# Nanobody recognition of a DUF721 domain-containing protein

A surface that mixes hydrocarbon with charge poses a double problem: a binder must cover the nonpolar groups without leaving the polar ones buried and unpaired. The largely helical site on this DUF721 domain-containing protein from Acidobacteriota was such a surface, with leucine and isoleucine lying among glutamate, histidine and arginine. All structures and binding effects described here were computed rather than measured.

Target sequence: MFSSKELAPGTIMKLIAAQPHSWGKVEASWHLAVGGAMARLSSPIREADGVIYVRAKDGRVAEQLDLHRRVIEGRLRELLGDAGRTFSVI

Starting nanobody (VHH) sequence: EVQLLESGGGEVQPGGSLRLSCAASGFTISDAIMSWYRQAPGKQREWVSTITIGGSTLYAESVKGRFTISRDNAKNTLYLQMSSLRAEDTAVYYCAKVDYFSGVGSEVSYSWGQGTLVTVKP

Residues are numbered sequentially along each chain, not by an antibody convention. Each variant was compared with the reference, the best design up to that round.

## Round 1: V104I+E107T+S111Y

V104I+E107T+S111Y probably left the nanobody binding just as tightly, according to the prediction. In CDR3, V104 had rested against target V34, H68, V71 and I72, whereas isoleucine kept only H68 and V71. Y111 leaned on target K5, where serine had merely grazed target S4, and position 107 stayed peripheral. Small gains and losses may have cancelled. The starting design remained the reference.

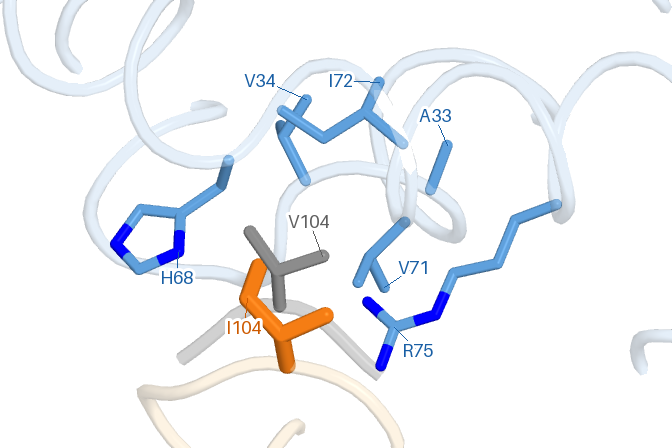
V104I beside target V34, H68, V71 and I72, with the old side chain gray, the new one orange and target residues blue. Here and below, any dashes link polar atoms that lie close in one sampled model; the text counts only contacts that most of the models share.

## Round 2: S56N+L58Q+E107F

Once S56N+L58Q+E107F was made, the predicted interaction was severely undermined. In CDR2, S56 had hydrogen-bonded to target E27 and L58 had covered target G24, while E107 in CDR3 only brushed target P9. The variant could not be placed reliably, so its contacts were unknown. Disturbing a hydroxyl–carboxylate pair while making its neighbour polar was a plausible cause, but no single mutation could be blamed. None was kept.

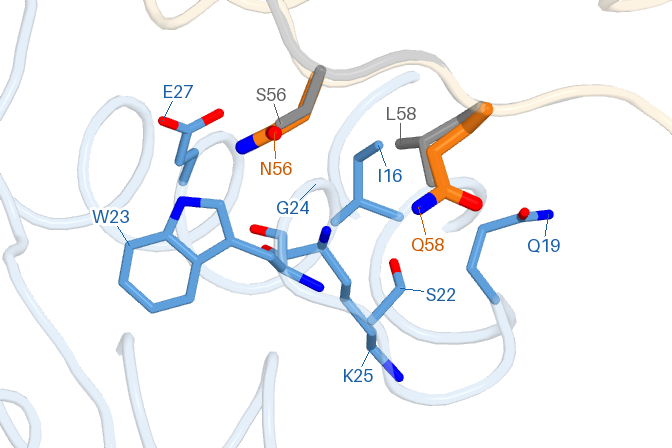
L58Q and S56N laid onto the earlier design's pose, near target Q19, G24, K25 and E27.

## Round 3: F101N+V104R

For F101N+V104R, the computed call was better binding, and the variant became the reference. Position 101 had no persistent target contact before or after. R104 gave up valine's packing on target V34, H68, V71 and I72 without finding a stable partner. The nanobody shifted, bringing L58 against target Q19 and breaking the hydrogen bond from the G105 backbone to target R75. The new orientation may have fitted better overall, but the local contacts did not explain the gain.

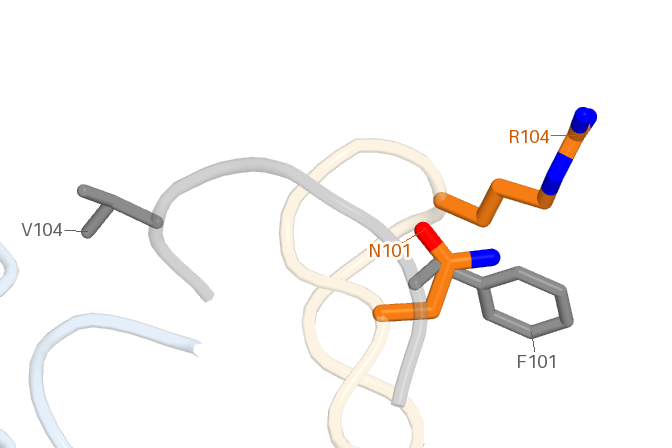
V104R and F101N, with the old binder laid onto the new pose and no target residue near enough to draw.

## Round 4: I33L+Y100G+N101F

What I33L+Y100G+N101F produced was much tighter predicted binding, and all three mutations entered the reference. In CDR1, L33 kept isoleucine's contacts with target A28 and H31 and also reached target L32. Y100 had lain against target L32 and R75, hydrogen-bonding to the latter, whereas glycine only skimmed target H31 and L32.

Unlike the unengaged asparagine, the restored F101 settled against target M13 and R75 and formed a main-chain hydrogen bond with target L32. The V98 backbone also bonded to target H31. Leucine's different branching and a rearranged CDR3 may have let the surfaces meet more closely, though their contributions were not separated.

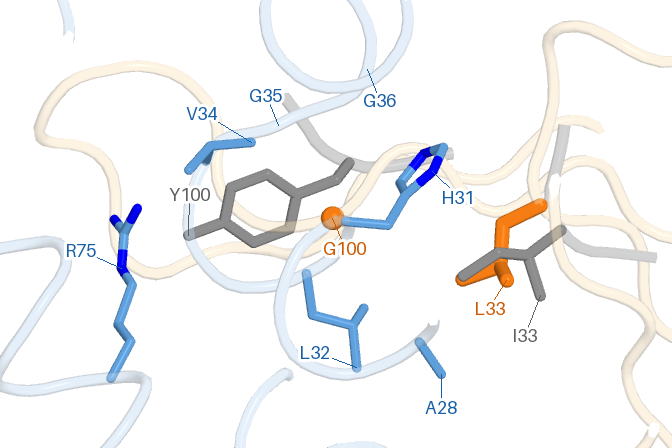
Y100G and I33L beside target A28, H31, L32 and R75.

## Round 5: D99N+Y110L

D99N+Y110L probably left modelled affinity where it was, and the reference stood. D99 had hydrogen-bonded to the backbone of target G36 through both its main chain and side chain; asparagine hardly reached it. Y110 had covered target L7 and I12, whereas leucine only grazed target K5 and E6. F101 traded target M13 for L32, and V98 lost its hold on target I12 and H31. The contacts did not explain why these losses cost so little.

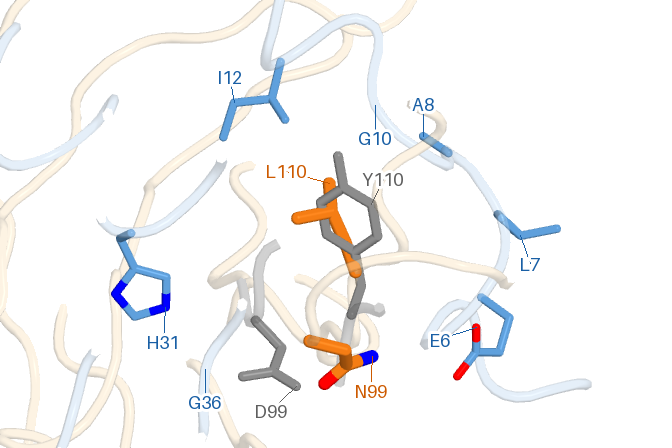
Y110L and D99N near target E6, L7, I12 and G36.

## Round 6: D31Y+L33Y+G100H

With D31Y+L33Y+G100H in place, the computed interaction was greatly weakened, and the variant was set aside. D31 had lain against target R40, while L33 and G100 both faced target H31 and L32. No dependable arrangement emerged for the new complex. Added rings may have crowded the helix, and replacing aspartate removed a charge complementary to the arginine.

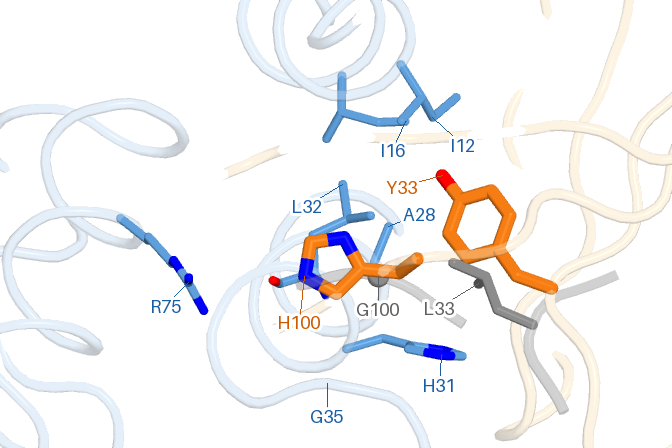
L33Y and G100H with target A28, H31, L32 and G35.

## Round 7: T52N+D99S+G103A

For T52N+D99S+G103A, the prediction was no real difference, so the reference was retained. T52 had hydrogen-bonded to target E27. Asparagine bonded instead to the backbone of target G24 and A28 while preserving the packing on E27 and A28, and the nanobody's G54 backbone picked up a bond to that glutamate. S99 kept only the main-chain bond to target G36, and A103 lost glycine's backbone bond to target R75. The new CDR2 hydrogen bonds may have compensated for those surrendered.

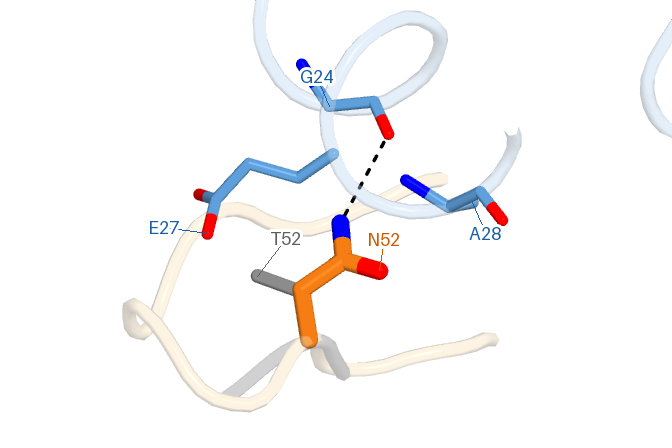
T52N beside target G24, E27 and A28.

## Round 8: A32G+D99P

A32G+D99P yielded essentially unaltered binding in the model and was not carried forward. Nanobody position 32 only brushed target H31 in either form. Proline, lacking both an amide hydrogen and a carboxylate, lost the bonds to target G36 and lightly touched target I12 and L32. I53 gained contact with target R40, while V98 lost its bond to target H31 and V108 left target I12. The bonds made by D99 again appeared dispensable.

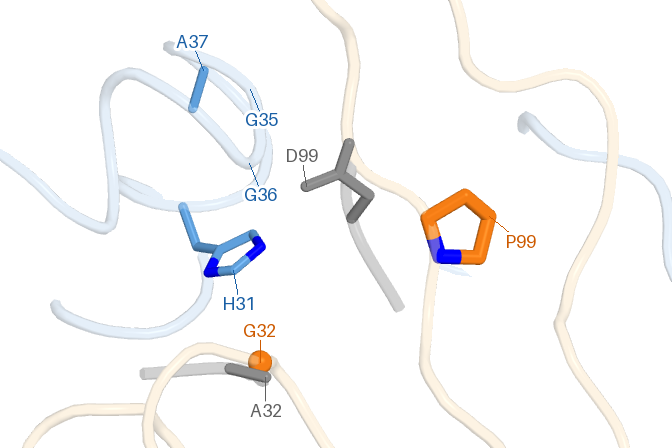
D99P and A32G near target H31, G35, G36 and A37.

## Round 9: D99Q+S106G

D99Q+S106G probably left the nanobody holding the target about as firmly, as computed, and the reference was unchanged. Glutamine found no lasting partner in place of target G36, and position 106 exchanged a glancing contact with target P9 for one with R75. V98 disengaged from target I12 and H31, while V108 gained target L32. CDR3 seemed able to redistribute its contacts at little cost.

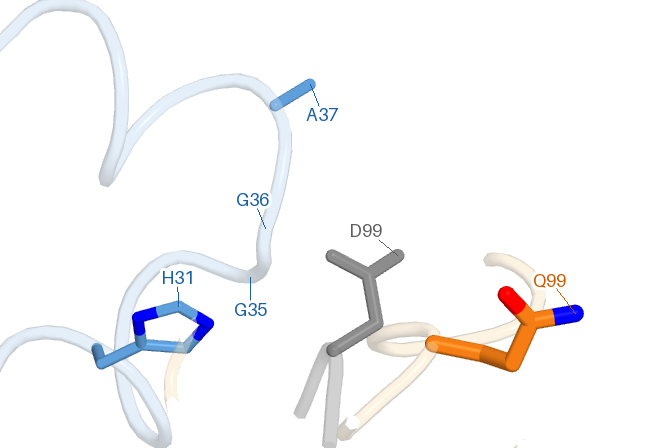
D99Q with target H31, G35, G36 and A37.

## Round 10: L33Y+L58T

Once L33Y+L58T was introduced, predicted binding fell sharply, and the pair was dropped. L33 had fitted against target A28, H31 and L32, and L58 had spanned target Q19, G24 and K25. The variant's placement was too uncertain to describe. Tyrosine may have been too large for the first patch, or threonine too short and polar for the second. Both variants containing L33Y fared badly, although neither tested it alone.

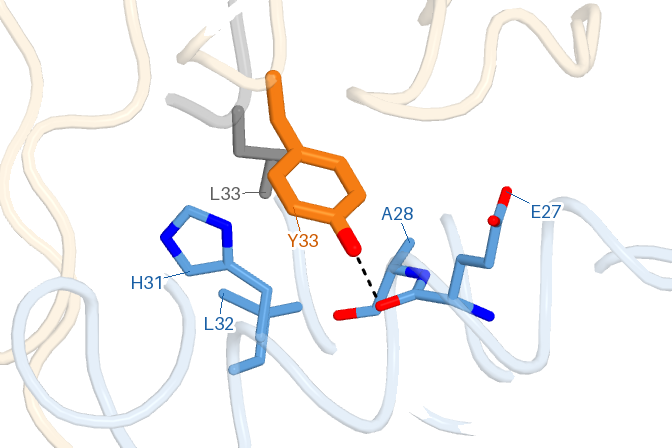
L33Y beside target E27, A28, H31 and L32.

## Round 11: G54K+L58E

For G54K+L58E, the computed verdict was far worse binding, and the reference stayed. K54 lay against target E27, which glycine had scarcely touched. E58 kept contact with target G24 and hydrogen-bonded to target S22 and the K25 backbone, but lacked leucine's packing on Q19 and K25. V98 also lost its bond to target H31. Stripping water from the new charges may have cost more than their interactions repaid.

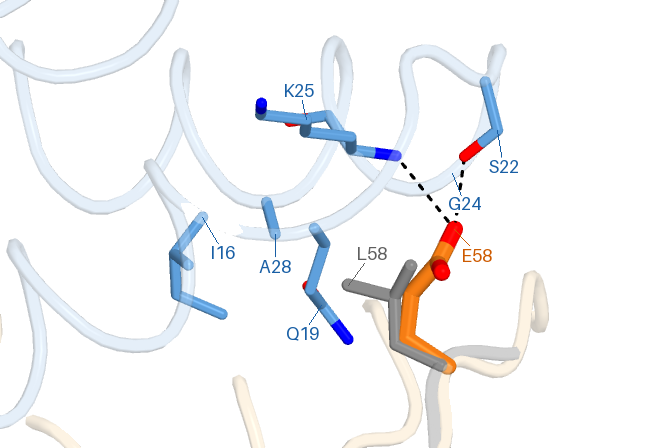
L58E among target Q19, S22, G24 and K25.

## Round 12: T52R+E107S

What T52R+E107S gave was much weaker predicted binding, with no trustworthy model of the complex, and it was not retained. T52 had nestled against target E27 and A28, bonding to the glutamate, whereas E107 only grazed target P9. Arginine was therefore the likelier cause: its charge complemented the glutamate, but its length probably did not suit the space.

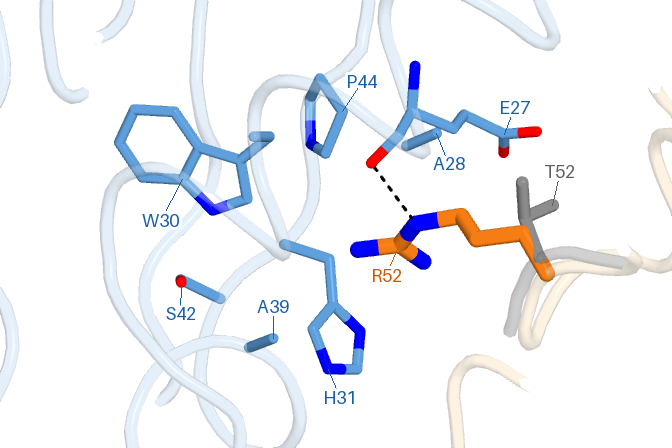
T52R near target E27, A28, W30 and H31.

## Round 13: T52E+L58R

T52E+L58R probably left the nanobody binding far less tightly, by prediction, and was also discarded. No reliable geometry showed what replaced the T52 bond to target E27 or the L58 packing on target Q19, G24 and K25. In the reference orientation, both mutations would have risked repulsion, with glutamate facing target E27 and arginine approaching target K25.

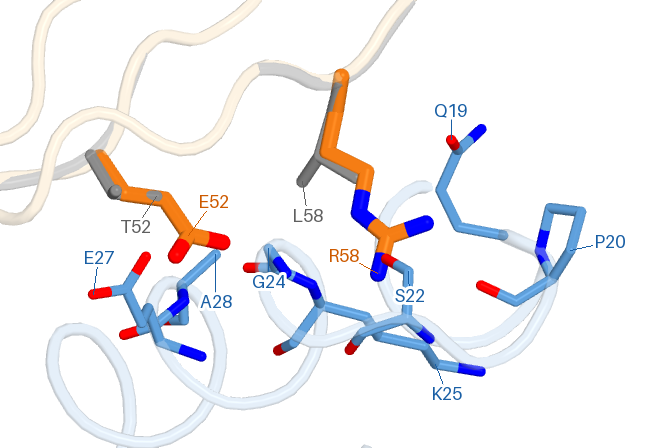
L58R and T52E laid onto the earlier design's pose, near target Q19, G24, K25 and E27.

## Round 14: D31F+G54D+F101W

Once D31F+G54D+F101W was made, the modelled interaction was badly undermined, leaving the reference in place. F31 still touched target R40, but without aspartate's complementary charge. D54 pressed a carboxylate against target E27, where glycine had left room. W101 lay on target L32 and R75 but lost phenylalanine's contact with M13 and main-chain bond to L32, and V98 lost its bond to target H31. Repulsion was a likely contributor, though any of these changes could have mattered.

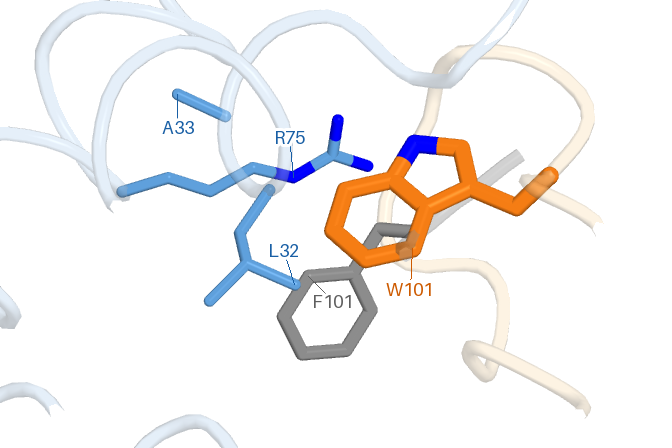
F101W, with the old binder laid onto the new pose, beside target L32, A33 and R75.

## Round 15: G54E+L58F+S106Y

For G54E+L58F+S106Y, the predicted call was much worse binding, and nothing was adopted. E54 put negative charge beside target E27, and T52 lost its packing there. F58 kept leucine's partners and added target I16, while Y106 skimmed target V71 and R75 instead of P9. F101 and Y110 gained contacts, but W47 left target Q19 and I53 left target A39. The extra packing apparently could not offset the like charges, or the larger ring itself displaced its neighbours.

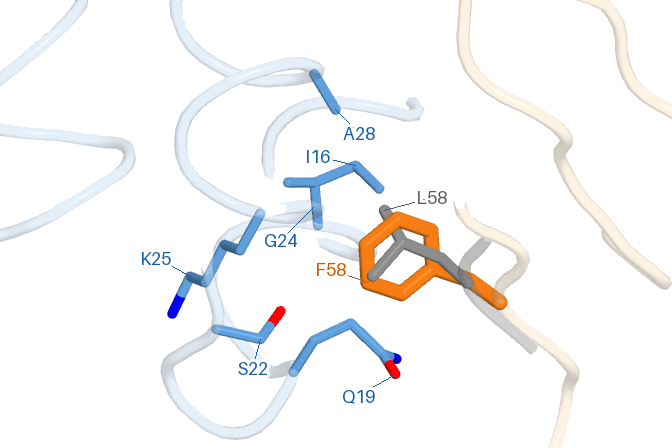
L58F among target I16, Q19, G24 and K25.

## Round 16: G100Y+F101L+E107P

What G100Y+F101L+E107P produced was roughly unaltered predicted binding, so the reference held. Y100 rested on target G35, where glycine had only brushed target H31 and L32. L101 retained none of phenylalanine's contacts, position 107 stayed marginal, and V98 released target I12 and H31. The contacts did not readily explain this tolerance. It suggested that the G100 and F101 pair was replaceable, and that L33 may have mattered in round 4.

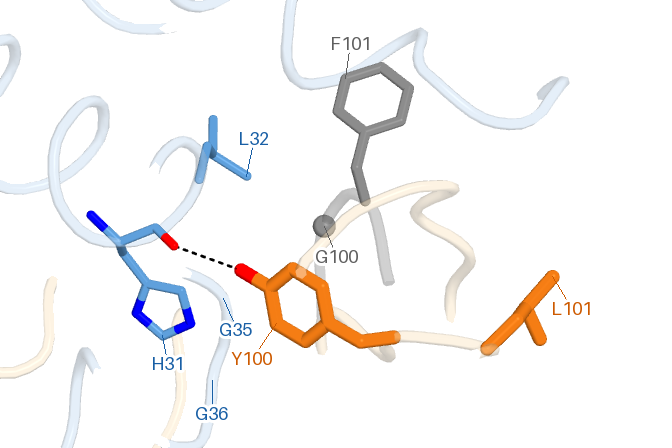
F101L and G100Y, with the old binder laid onto the new pose, near target H31, L32, G35 and G36.

## The best design and the preferences of the site

The round 4 variant ranked highest, differing from the start by I33L+Y100G+V104R. Its predicted binding was far better than that of the starting design, and its interface was modelled with moderate confidence.

Final sequence: EVQLLESGGGEVQPGGSLRLSCAASGFTISDALMSWYRQAPGKQREWVSTITIGGSTLYAESVKGRFTISRDNAKNTLYLQMSSLRAEDTAVYYCAKVDGFSGRGSEVSYSWGQGTLVTVKP

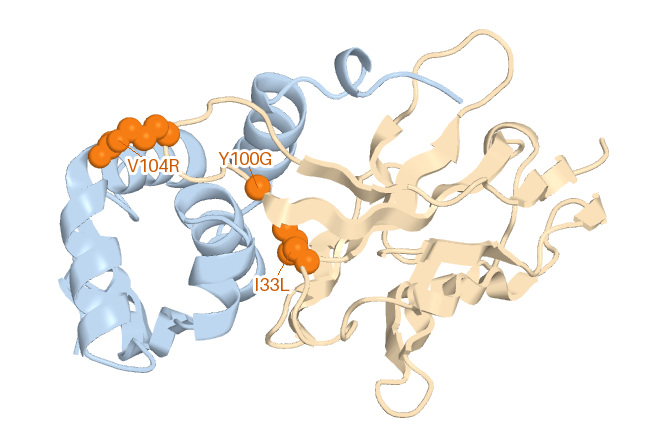
The final complex, with the target pale blue, the binder pale orange and side chains that differ from the start as orange spheres.

The predictions favored compact, uncharged side chains against the target helix running from G24 to L32. Leucine suited nanobody position 33, against target A28, H31 and L32, and position 58, across target Q19, G24 and K25. Target E27 was well served by small hydrogen-bond donors, T52 and S56, with asparagine tolerated at 52 and glycine leaving room at 54.

Around this centre, framework W47 covered target L15 and Q19, and D31 met target R40. In CDR3, V98, V108 and Y110 gathered on target I12, F101 and the loop backbone engaged target R75, and R104 hydrogen-bonded to target H68. This loop was comparatively forgiving, especially at position 99.

The predictions disfavored variants with a charge of either sign at nanobody position 52 or 54, tyrosine at 33, an aromatic residue at 31, or a polar, charged or aromatic replacement for L58. Because every mutation came with others, these preferences remained inferences, but together they favored close fit in CDR1 and CDR2 over added bulk or charge.